Shaping a nanobody against a Halosimplex DUF7344 protein

A phenylalanine stands out on one helix of the target, a DUF7344 domain-containing protein from Halosimplex. Its broad aromatic ring lies among small alanines and charged side chains, giving a binder a mix of oily and polar surface to match.

The target sequence, which may be one domain of the protein, is: MTVDDEDELDTAFELLADRRRRAVVEFLRAAPRGALELPALVDAVATECEADPDALASSLHHRHLPKLDDAGVVEFDREEGVVSYDSHPLVERCLDVAQSYRSDQWMHRSSKSD

The starting binder, a nanobody of 118 residues, is: QVQLVETGGGLVQPGGSLKLSCAASGSTSGIFAMGWYRQAPGKQRELVATMIGGRIIFSEDSVKGRFTISRDNAKNTVYLQMNSLKPEDTAVYYCNAQVYRGGVSDYWGQGTQVTVSS

This is the structural model for those sequences.
């Protein structure tokens, strides 16, 4: 493992350390043609993260989407107001692991709570 | 964990109309998208229309002008109003729900047949 590999890994973990950024990538991966208009993305993420939609729209527009765009995970077209997922194998693997962990926790919680 | 039941399919003449309904039940918290796909004989399943976060996505402009999708959130039910039906709309129409719980899972109904024939 080289220094460049460690930097790439650090970047992926930093990108995914925020639940809003994880949700963004997951919703885009599932969207038809891998893309959503910004208002649709905001509504989906705000609902999932129980966030105020106006505050979320501002933080996605000015902070989270630029960060994902700079890393090559999404393409944010500000003029058309569209966000697209760009395939990113490392981020995808990390999200798959996270999904597997959450699925196990959901199953354990459902069997104990219900 | 989510069950989807489609209704409203049938046989109609060209130019006719049908309204499809899909009711979601079970563990419906976390549903963020509901919509319709269709599969014609010998073809792959394709998007017709879906609602994500209150927004509507259609497969193409010709469907957009003839079909209307709507949702009753209180009933967890999505509707597809299909007008000016053509023989090429003949397919099995499937309801889809997407649920977010640390990732997106797809749930599918059993499908309802729509046949447009003179």
């Amino acid at each position: 493992m080289t220094v460049d590999d460690e930097d790439e890994l650090d970047t992926a973990f930093e990108l995914l350390a925020d639940r809003r950024r994880r949700a963004v990538v997951e919703f885009l991966r599932a969207a038809p043609r891998g893309a959503l208009e910004l208002p649709a993305l905001v509504d989906a993420v705000a609902t999932e993260c129980e966030a105020d939609p106006d505050a979320l729209a501002s933080s996605l527009h000015h902070r989270h989407l630029p960060k994902l765009d700079d890393a090559g995970v999404v393409e944010f077209d500000r003029e058309e107001g569209v966000v697209s997922y760009d395939s990113h194998p490392l981020v995808e693997r990390c999200l798959d692991v996270a999904q597997s962990y959450r699925s196990d926790q959901w199953m354990h919680r459902s069997s104990k709570s219900d | 964990q989510v069950q989807l039941v489609e209704t409203g399919g049938g046989l109609v003449q060209p130019g006719g109309s049908l309204k499809l309904s899909c009711a979601a039940s079970g563990s419906t918290s976390g549903i963020f998208a509901m919509g319709w796909y269709r599969q014609a004989p010998g073809k792959q399943r394709e998007l017709v229309a879906t609602m994500i976060g209150g927004r509507i996505i259609f497969s193409e402009d010709s469907v957009k002008g003839r079909f209307t999708i709507s949702r009753d959130n209180a009933k967890n039910t999505v509707y597809l109003q299909m007008n000016s039906l053509k023989p090429e709309d003949t397919a099995v129409y499937y309801c889809n729900a997407q649920v977010y719980r640390g990732g997106v899972s797809d749930y599918w109904g059993q499908g309802t047949q729509v046949t447009v024939s003179s």

All structures and binding outcomes here come from computer prediction, not measurement. Residues are numbered sequentially along each chain, with no antibody numbering scheme. Each mutant carries one substitution in the binder and is compared with the working design, the best so far. That is initially the starting nanobody, which cannot be placed on the target with confidence.

The first mutant, Tyr100Arg in CDR3, is predicted to be damaging. It trades an aromatic ring for a flexible, positively charged chain. Neither version has a reliable pose, so no particular contact can be blamed.

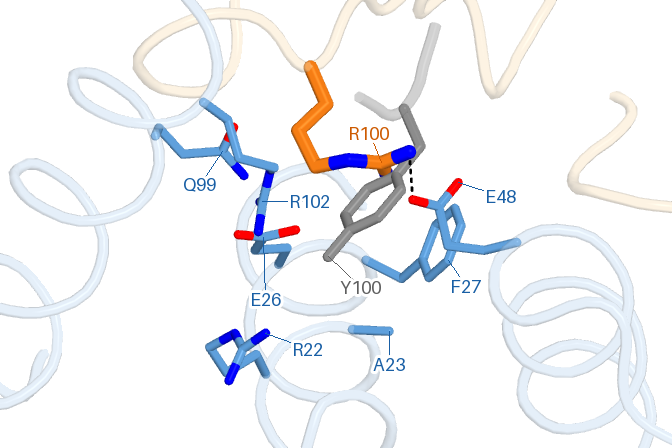
Tyr100Arg near target Glu26, Phe27 and Glu48, with the old side chain gray, the new one orange and target residues blue, as in all the close-ups. Throughout, dashed lines are the polar contacts of just the one model drawn; the text counts only contacts that most of the models share.

With Phe32Met in CDR1, predicted binding is weaker. Methionine keeps the position hydrophobic but gives up the flat, rigid ring. That shape may matter, though the binder's placement is too uncertain to tell.

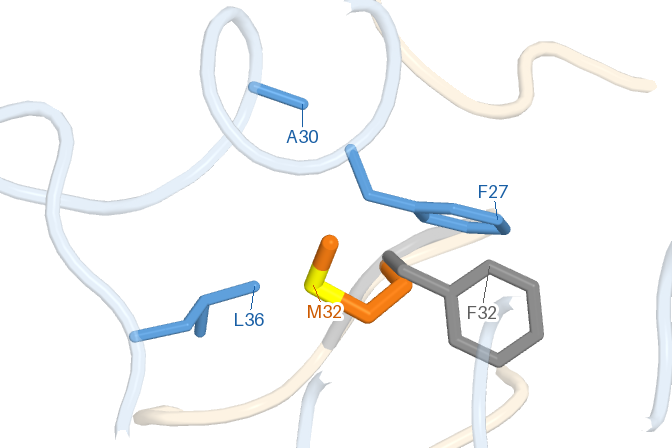
Phe32Met near target Phe27, Ala30 and Leu36, with the old binder laid onto the new pose.

Ile57Glu in CDR2 is predicted to be tolerated, with no gain. Swapping a hydrocarbon side chain for an acid is a big chemical change, but with both poses unresolved, the tie says little about what this position needs.

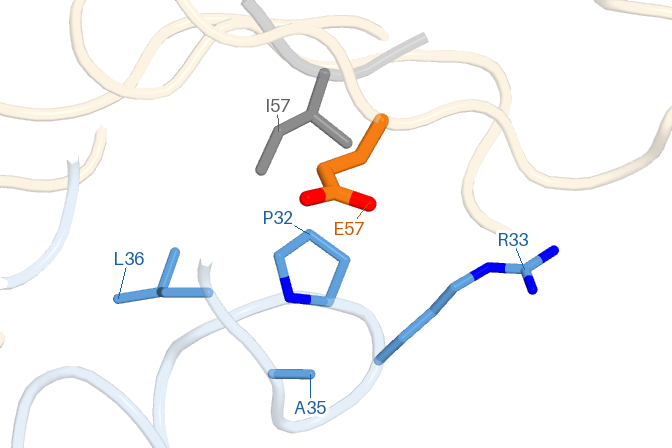
Ile57Glu near target Pro32, Arg33 and Leu36.

Gln98Ser in CDR3 weakens predicted binding. Serine is polar like glutamine but has much less reach. Again there are no trustworthy contacts to explain the result, and glutamine stays.

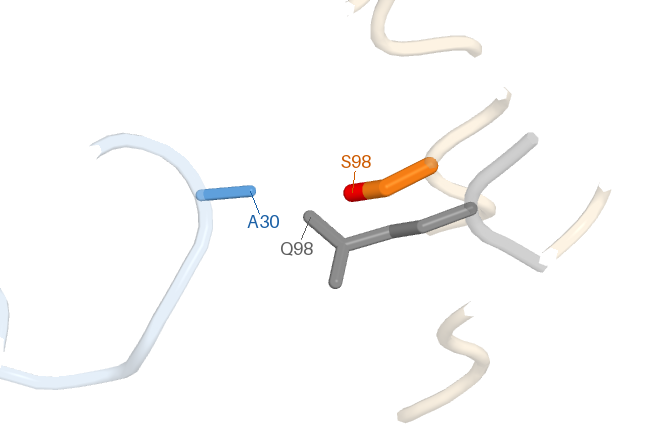
Gln98Ser near target Ala30.

Tyr100Phe leaves predicted binding about the same. It keeps the CDR3 ring and removes only the hydroxyl. The pose is still unsettled, and the starting sequence remains the working design.

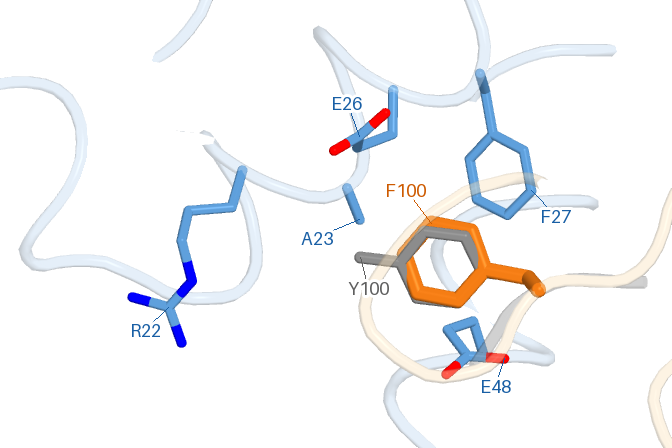
Tyr100Phe near target Ala23, Glu26, Phe27 and Glu48.

Arg55His in CDR2 is predicted to be strongly advantageous. The nanobody now has a credible pose, in which its His55 rests against Pro39, Ala40 and Asp43 on a target helix and forms a hydrogen bond with Asp43. Arginine might seem the natural partner for an aspartate, but a compact ring probably fits the neighboring proline and alanine better than a long charged chain. This mutant becomes the working design.

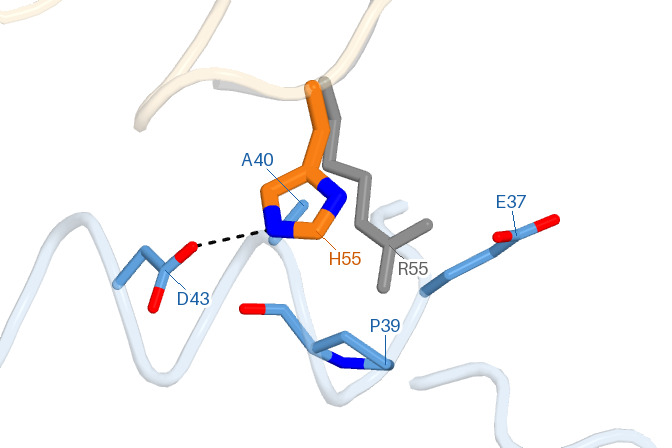
Arg55His near target Pro39, Ala40 and Asp43.

His55Tyr makes predicted binding much stronger. Tyrosine covers the same three target residues, without the hydrogen bond to Asp43. Elsewhere, the binder's Ile57 gains contact with target Pro32 and Leu36, and its Phe58 with target Pro32, while its Gln98 loses a hydrogen bond to the backbone of target Ala30. The larger ring seems to seat CDR2 more fully against nonpolar surface, outweighing both lost bonds. Tyr55 is carried forward.

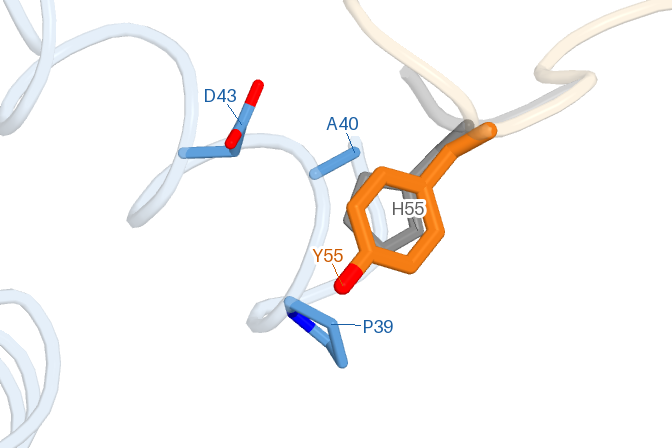
His55Tyr near target Pro39, Ala40 and Asp43.

Tyr100Phe, now made with Tyr55 in place, is predicted to be damaging. Either ring lies against target Ala23, Glu26, Phe27 and Glu48, but the binder's Val104 loses its contact with Glu26 in the mutant. The hydroxyl may suit the polar edge of this patch, although no hydrogen bond is modelled for it. The earlier tie may have hidden a preference that only shows once the binder has a defined pose. Tyr100 stays.

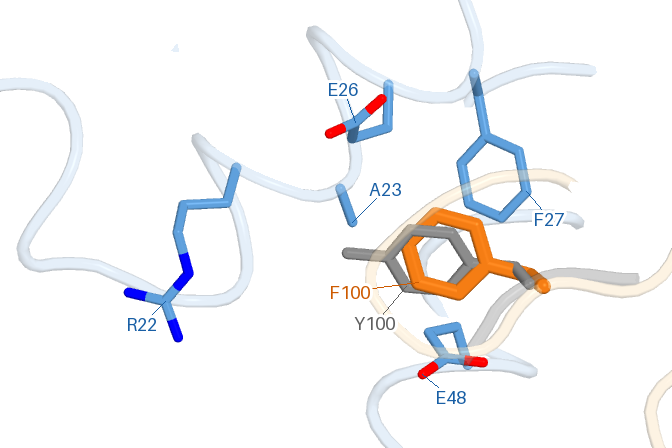
Tyr100Phe in the Tyr55 design, near target Ala23, Glu26, Phe27 and Glu48.

Phe58Tyr in CDR2 is predicted to be tolerated. Both rings lean on Pro32 and Arg33 in a target loop, and the added hydroxyl finds no new partner. The shared ring appears to supply the contact, and the working design keeps phenylalanine.

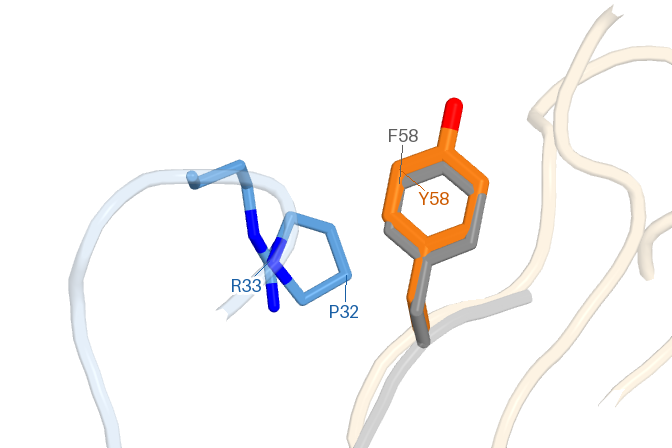
Phe58Tyr near target Pro32 and Arg33.

For Phe32Trp, predicted binding is far weaker. The binder's Phe32 sits against target Phe27, and tryptophan keeps that contact while also reaching Ala44. The contacts alone do not explain the loss. Perhaps the fused double ring is too wide to fit comfortably between the two target helices.

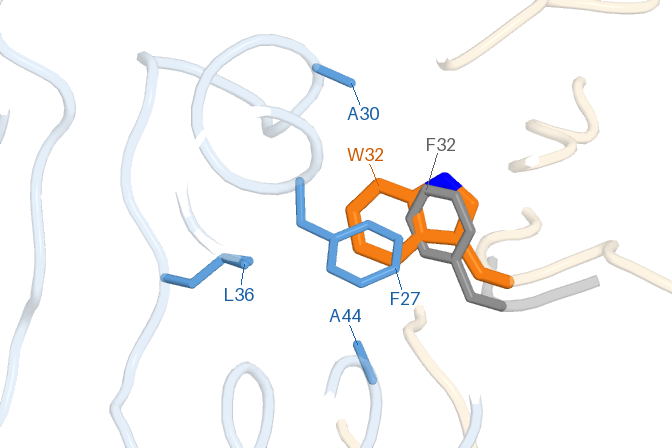
Phe32Trp near target Phe27, Ala30, Leu36 and Ala44.

Ile57Tyr is predicted to be severely damaging. Like isoleucine, tyrosine touches target Pro32 and Leu36, and it adds a hydrogen bond to the backbone of Glu37. Further hydrogen bonds appear between the binder's Phe58 backbone and target Arg33, and between its Gln98 and the target's Ala30 backbone.

However, the binder's Tyr55 leaves target Asp43 and picks up Glu37, and its Phe58 comes off target Pro32. The extra bulk probably shifts CDR2 out of its preferred seat, at a cost the new bonds do not repay. Isoleucine is kept.

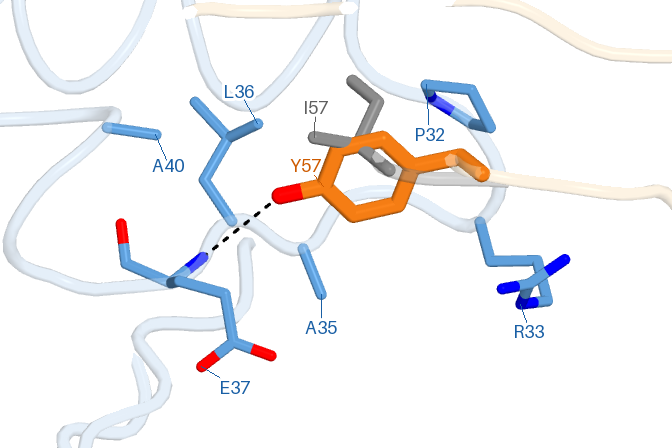
Ile57Tyr near target Pro32, Arg33, Leu36 and Glu37, with the old binder laid onto the new pose.

Gly103Val in CDR3 makes no real difference to predicted binding. Glycine only grazes target Glu26, Gln99 and Arg102, whereas valine makes proper contact with Gln99. A small hydrophobic group presumably has little to gain among such polar neighbors, and the substitution is not adopted.

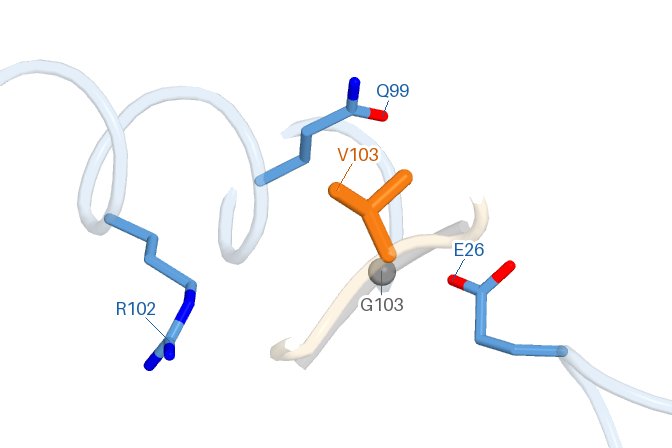
Gly103Val near target Glu26, Gln99 and Arg102.

Phe32Arg sharply weakens predicted binding. The ring that met target Phe27 is gone, and the mutant can no longer be positioned reliably. A charged side chain is likely a poor match for this nonpolar spot, even with acidic target residues nearby.

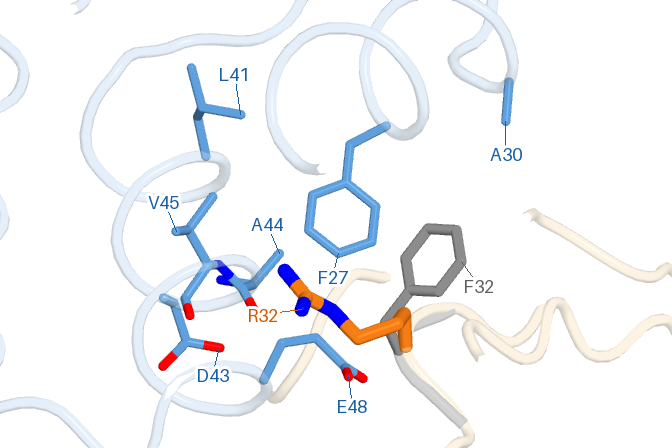
Phe32Arg near target Phe27, Asp43, Ala44 and Glu48, with the mutant laid onto the earlier design's pose.

Ile52Thr in CDR2 is predicted to be damaging. Isoleucine nestles against Leu36 on a target strand. The smaller, more polar threonine gives up that contact and forms a hydrogen bond with target Asp43. Covering the leucine seems to be worth more than the bond, perhaps because water already serves the aspartate well.

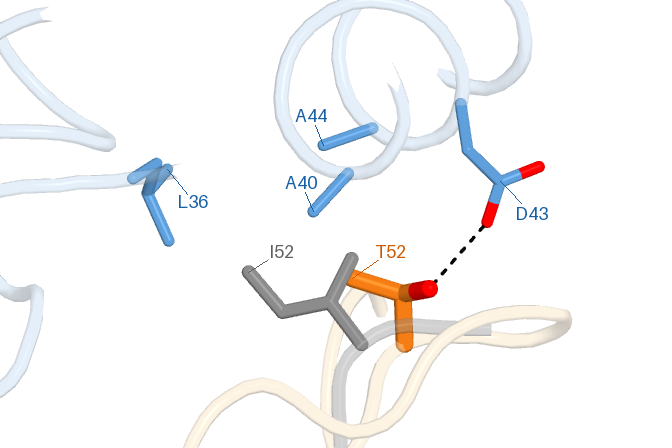
Ile52Thr near target Leu36, Ala40, Asp43 and Ala44.

With Val104Pro in CDR3, predicted binding is much weaker. Valine sits against target Glu26 and Ala30, while the proline mutant has no dependable pose. Proline restricts the backbone and removes its amide hydrogen, so it may distort the loop that also carries the binder's Tyr100.

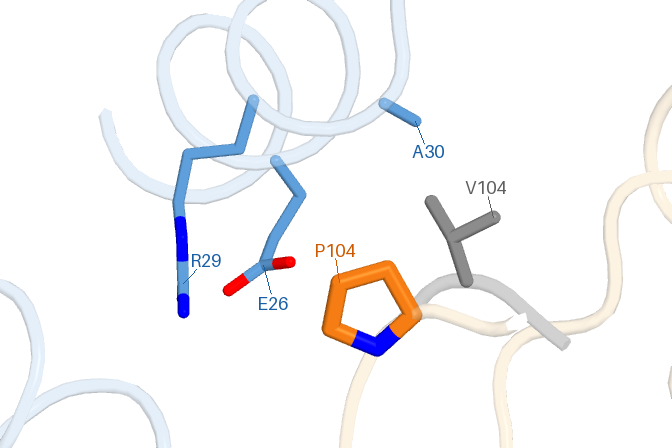
Val104Pro near target Glu26, Arg29 and Ala30.

Phe32Tyr is predicted to be advantageous. The ring stays on target Phe27 and now reaches Ala44 too. The binder's Ile52 gains contacts with target Ala40 and Ala44, while its Thr50 loses touch with target Pro32.

Tryptophan also reached Ala44, so that contact cannot be the whole explanation. Given that methionine and arginine fared poorly as well, the position seems to favor a single aromatic ring, with the hydroxyl adding length without width. This mutant becomes the working design.

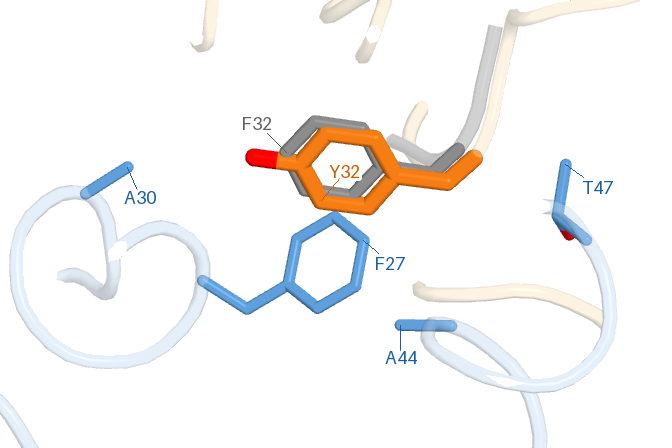
Phe32Tyr near target Phe27, Ala30, Ala44 and Thr47.

Tyr55Val is predicted to be highly damaging. The ring that covered target Pro39, Ala40 and Asp43 gives way to a short branched side chain, and the pose becomes uncertain. Hydrophobicity alone is evidently not enough. Together with the arginine and histidine versions, this suggests a need for a flat ring with enough reach to span the patch.

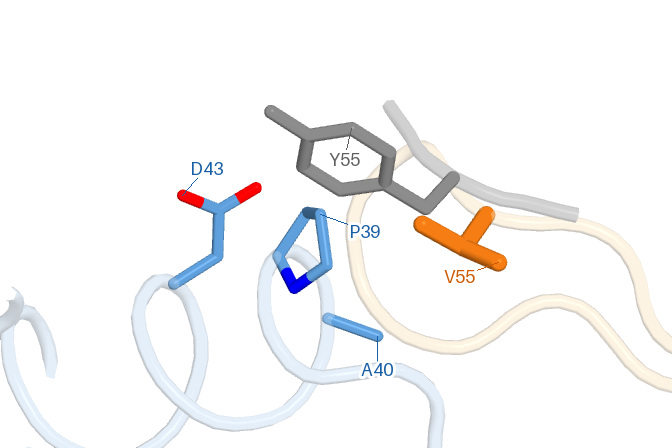
Tyr55Val near target Pro39, Ala40 and Asp43.

Arg101Trp in CDR3 is predicted to be tolerated. With arginine there is a backbone hydrogen bond to target Arg102, and with tryptophan this is replaced by contact with target Trp106. The two interactions may be of similar worth, and the working design keeps arginine.

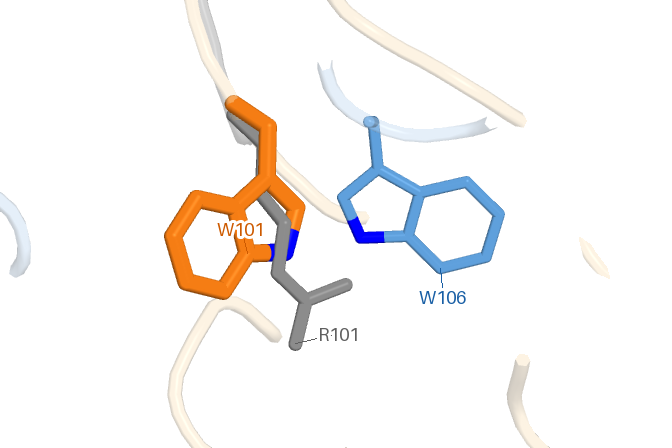
Arg101Trp near target Trp106.

The best design overall is Phe32Tyr/Arg55Tyr, with position 55 reached by way of histidine. Its predicted binding is far stronger than that of the starting nanobody, and its interface is modelled with confidence.

Its sequence is: QVQLVETGGGLVQPGGSLKLSCAASGSTSGIYAMGWYRQAPGKQRELVATMIGGYIIFSEDSVKGRFTISRDNAKNTVYLQMNSLKPEDTAVYYCNAQVYRGGVSDYWGQGTQVTVSS

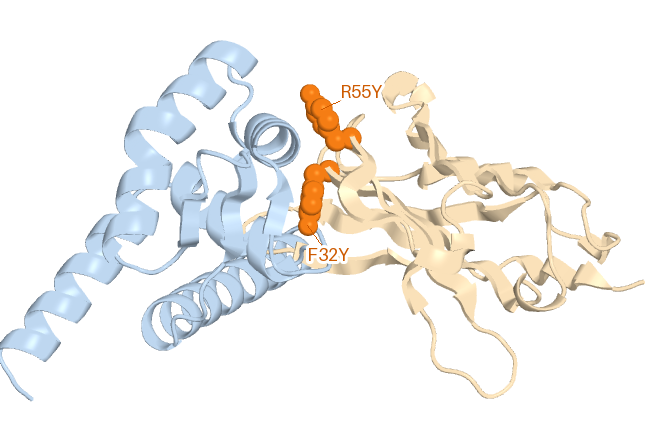
The final complex, with the target pale blue, the binder pale orange and the side chains that differ from the start as orange spheres.

The predictions favor a binder that brings three tyrosines to this target's helices. Tyr55, the source of the largest gains, covers target Pro39, Ala40 and Asp43. Tyr32 meets target Phe27 and Ala44, and Tyr100 lies across Ala23, Glu26, Phe27 and Glu48.

Around these rings, the predictions favor nonpolar side chains. The binder's Ile52 covers target Leu36, Ala40 and Ala44, its Ile57 bridges Pro32 and Leu36, and its Val104 meets Glu26 and Ala30. The target's Pro32 also receives Phe58, where tyrosine does about as well, and the framework residue Leu47, which was never varied. Binder positions 101 and 103 appear more forgiving.

The choices to avoid in the binder, going by these predictions, are excess bulk at 32 or 57, arginine or methionine at 32, arginine or valine at 55, threonine at 52 and proline at 104. Replacing Tyr100 or shortening Gln98 also looks unfavorable, though the evidence for Gln98 comes only from uncertain poses. Above all, the predictions favor well-fitted rings and hydrophobic contacts over hydrogen bonds gained at their expense.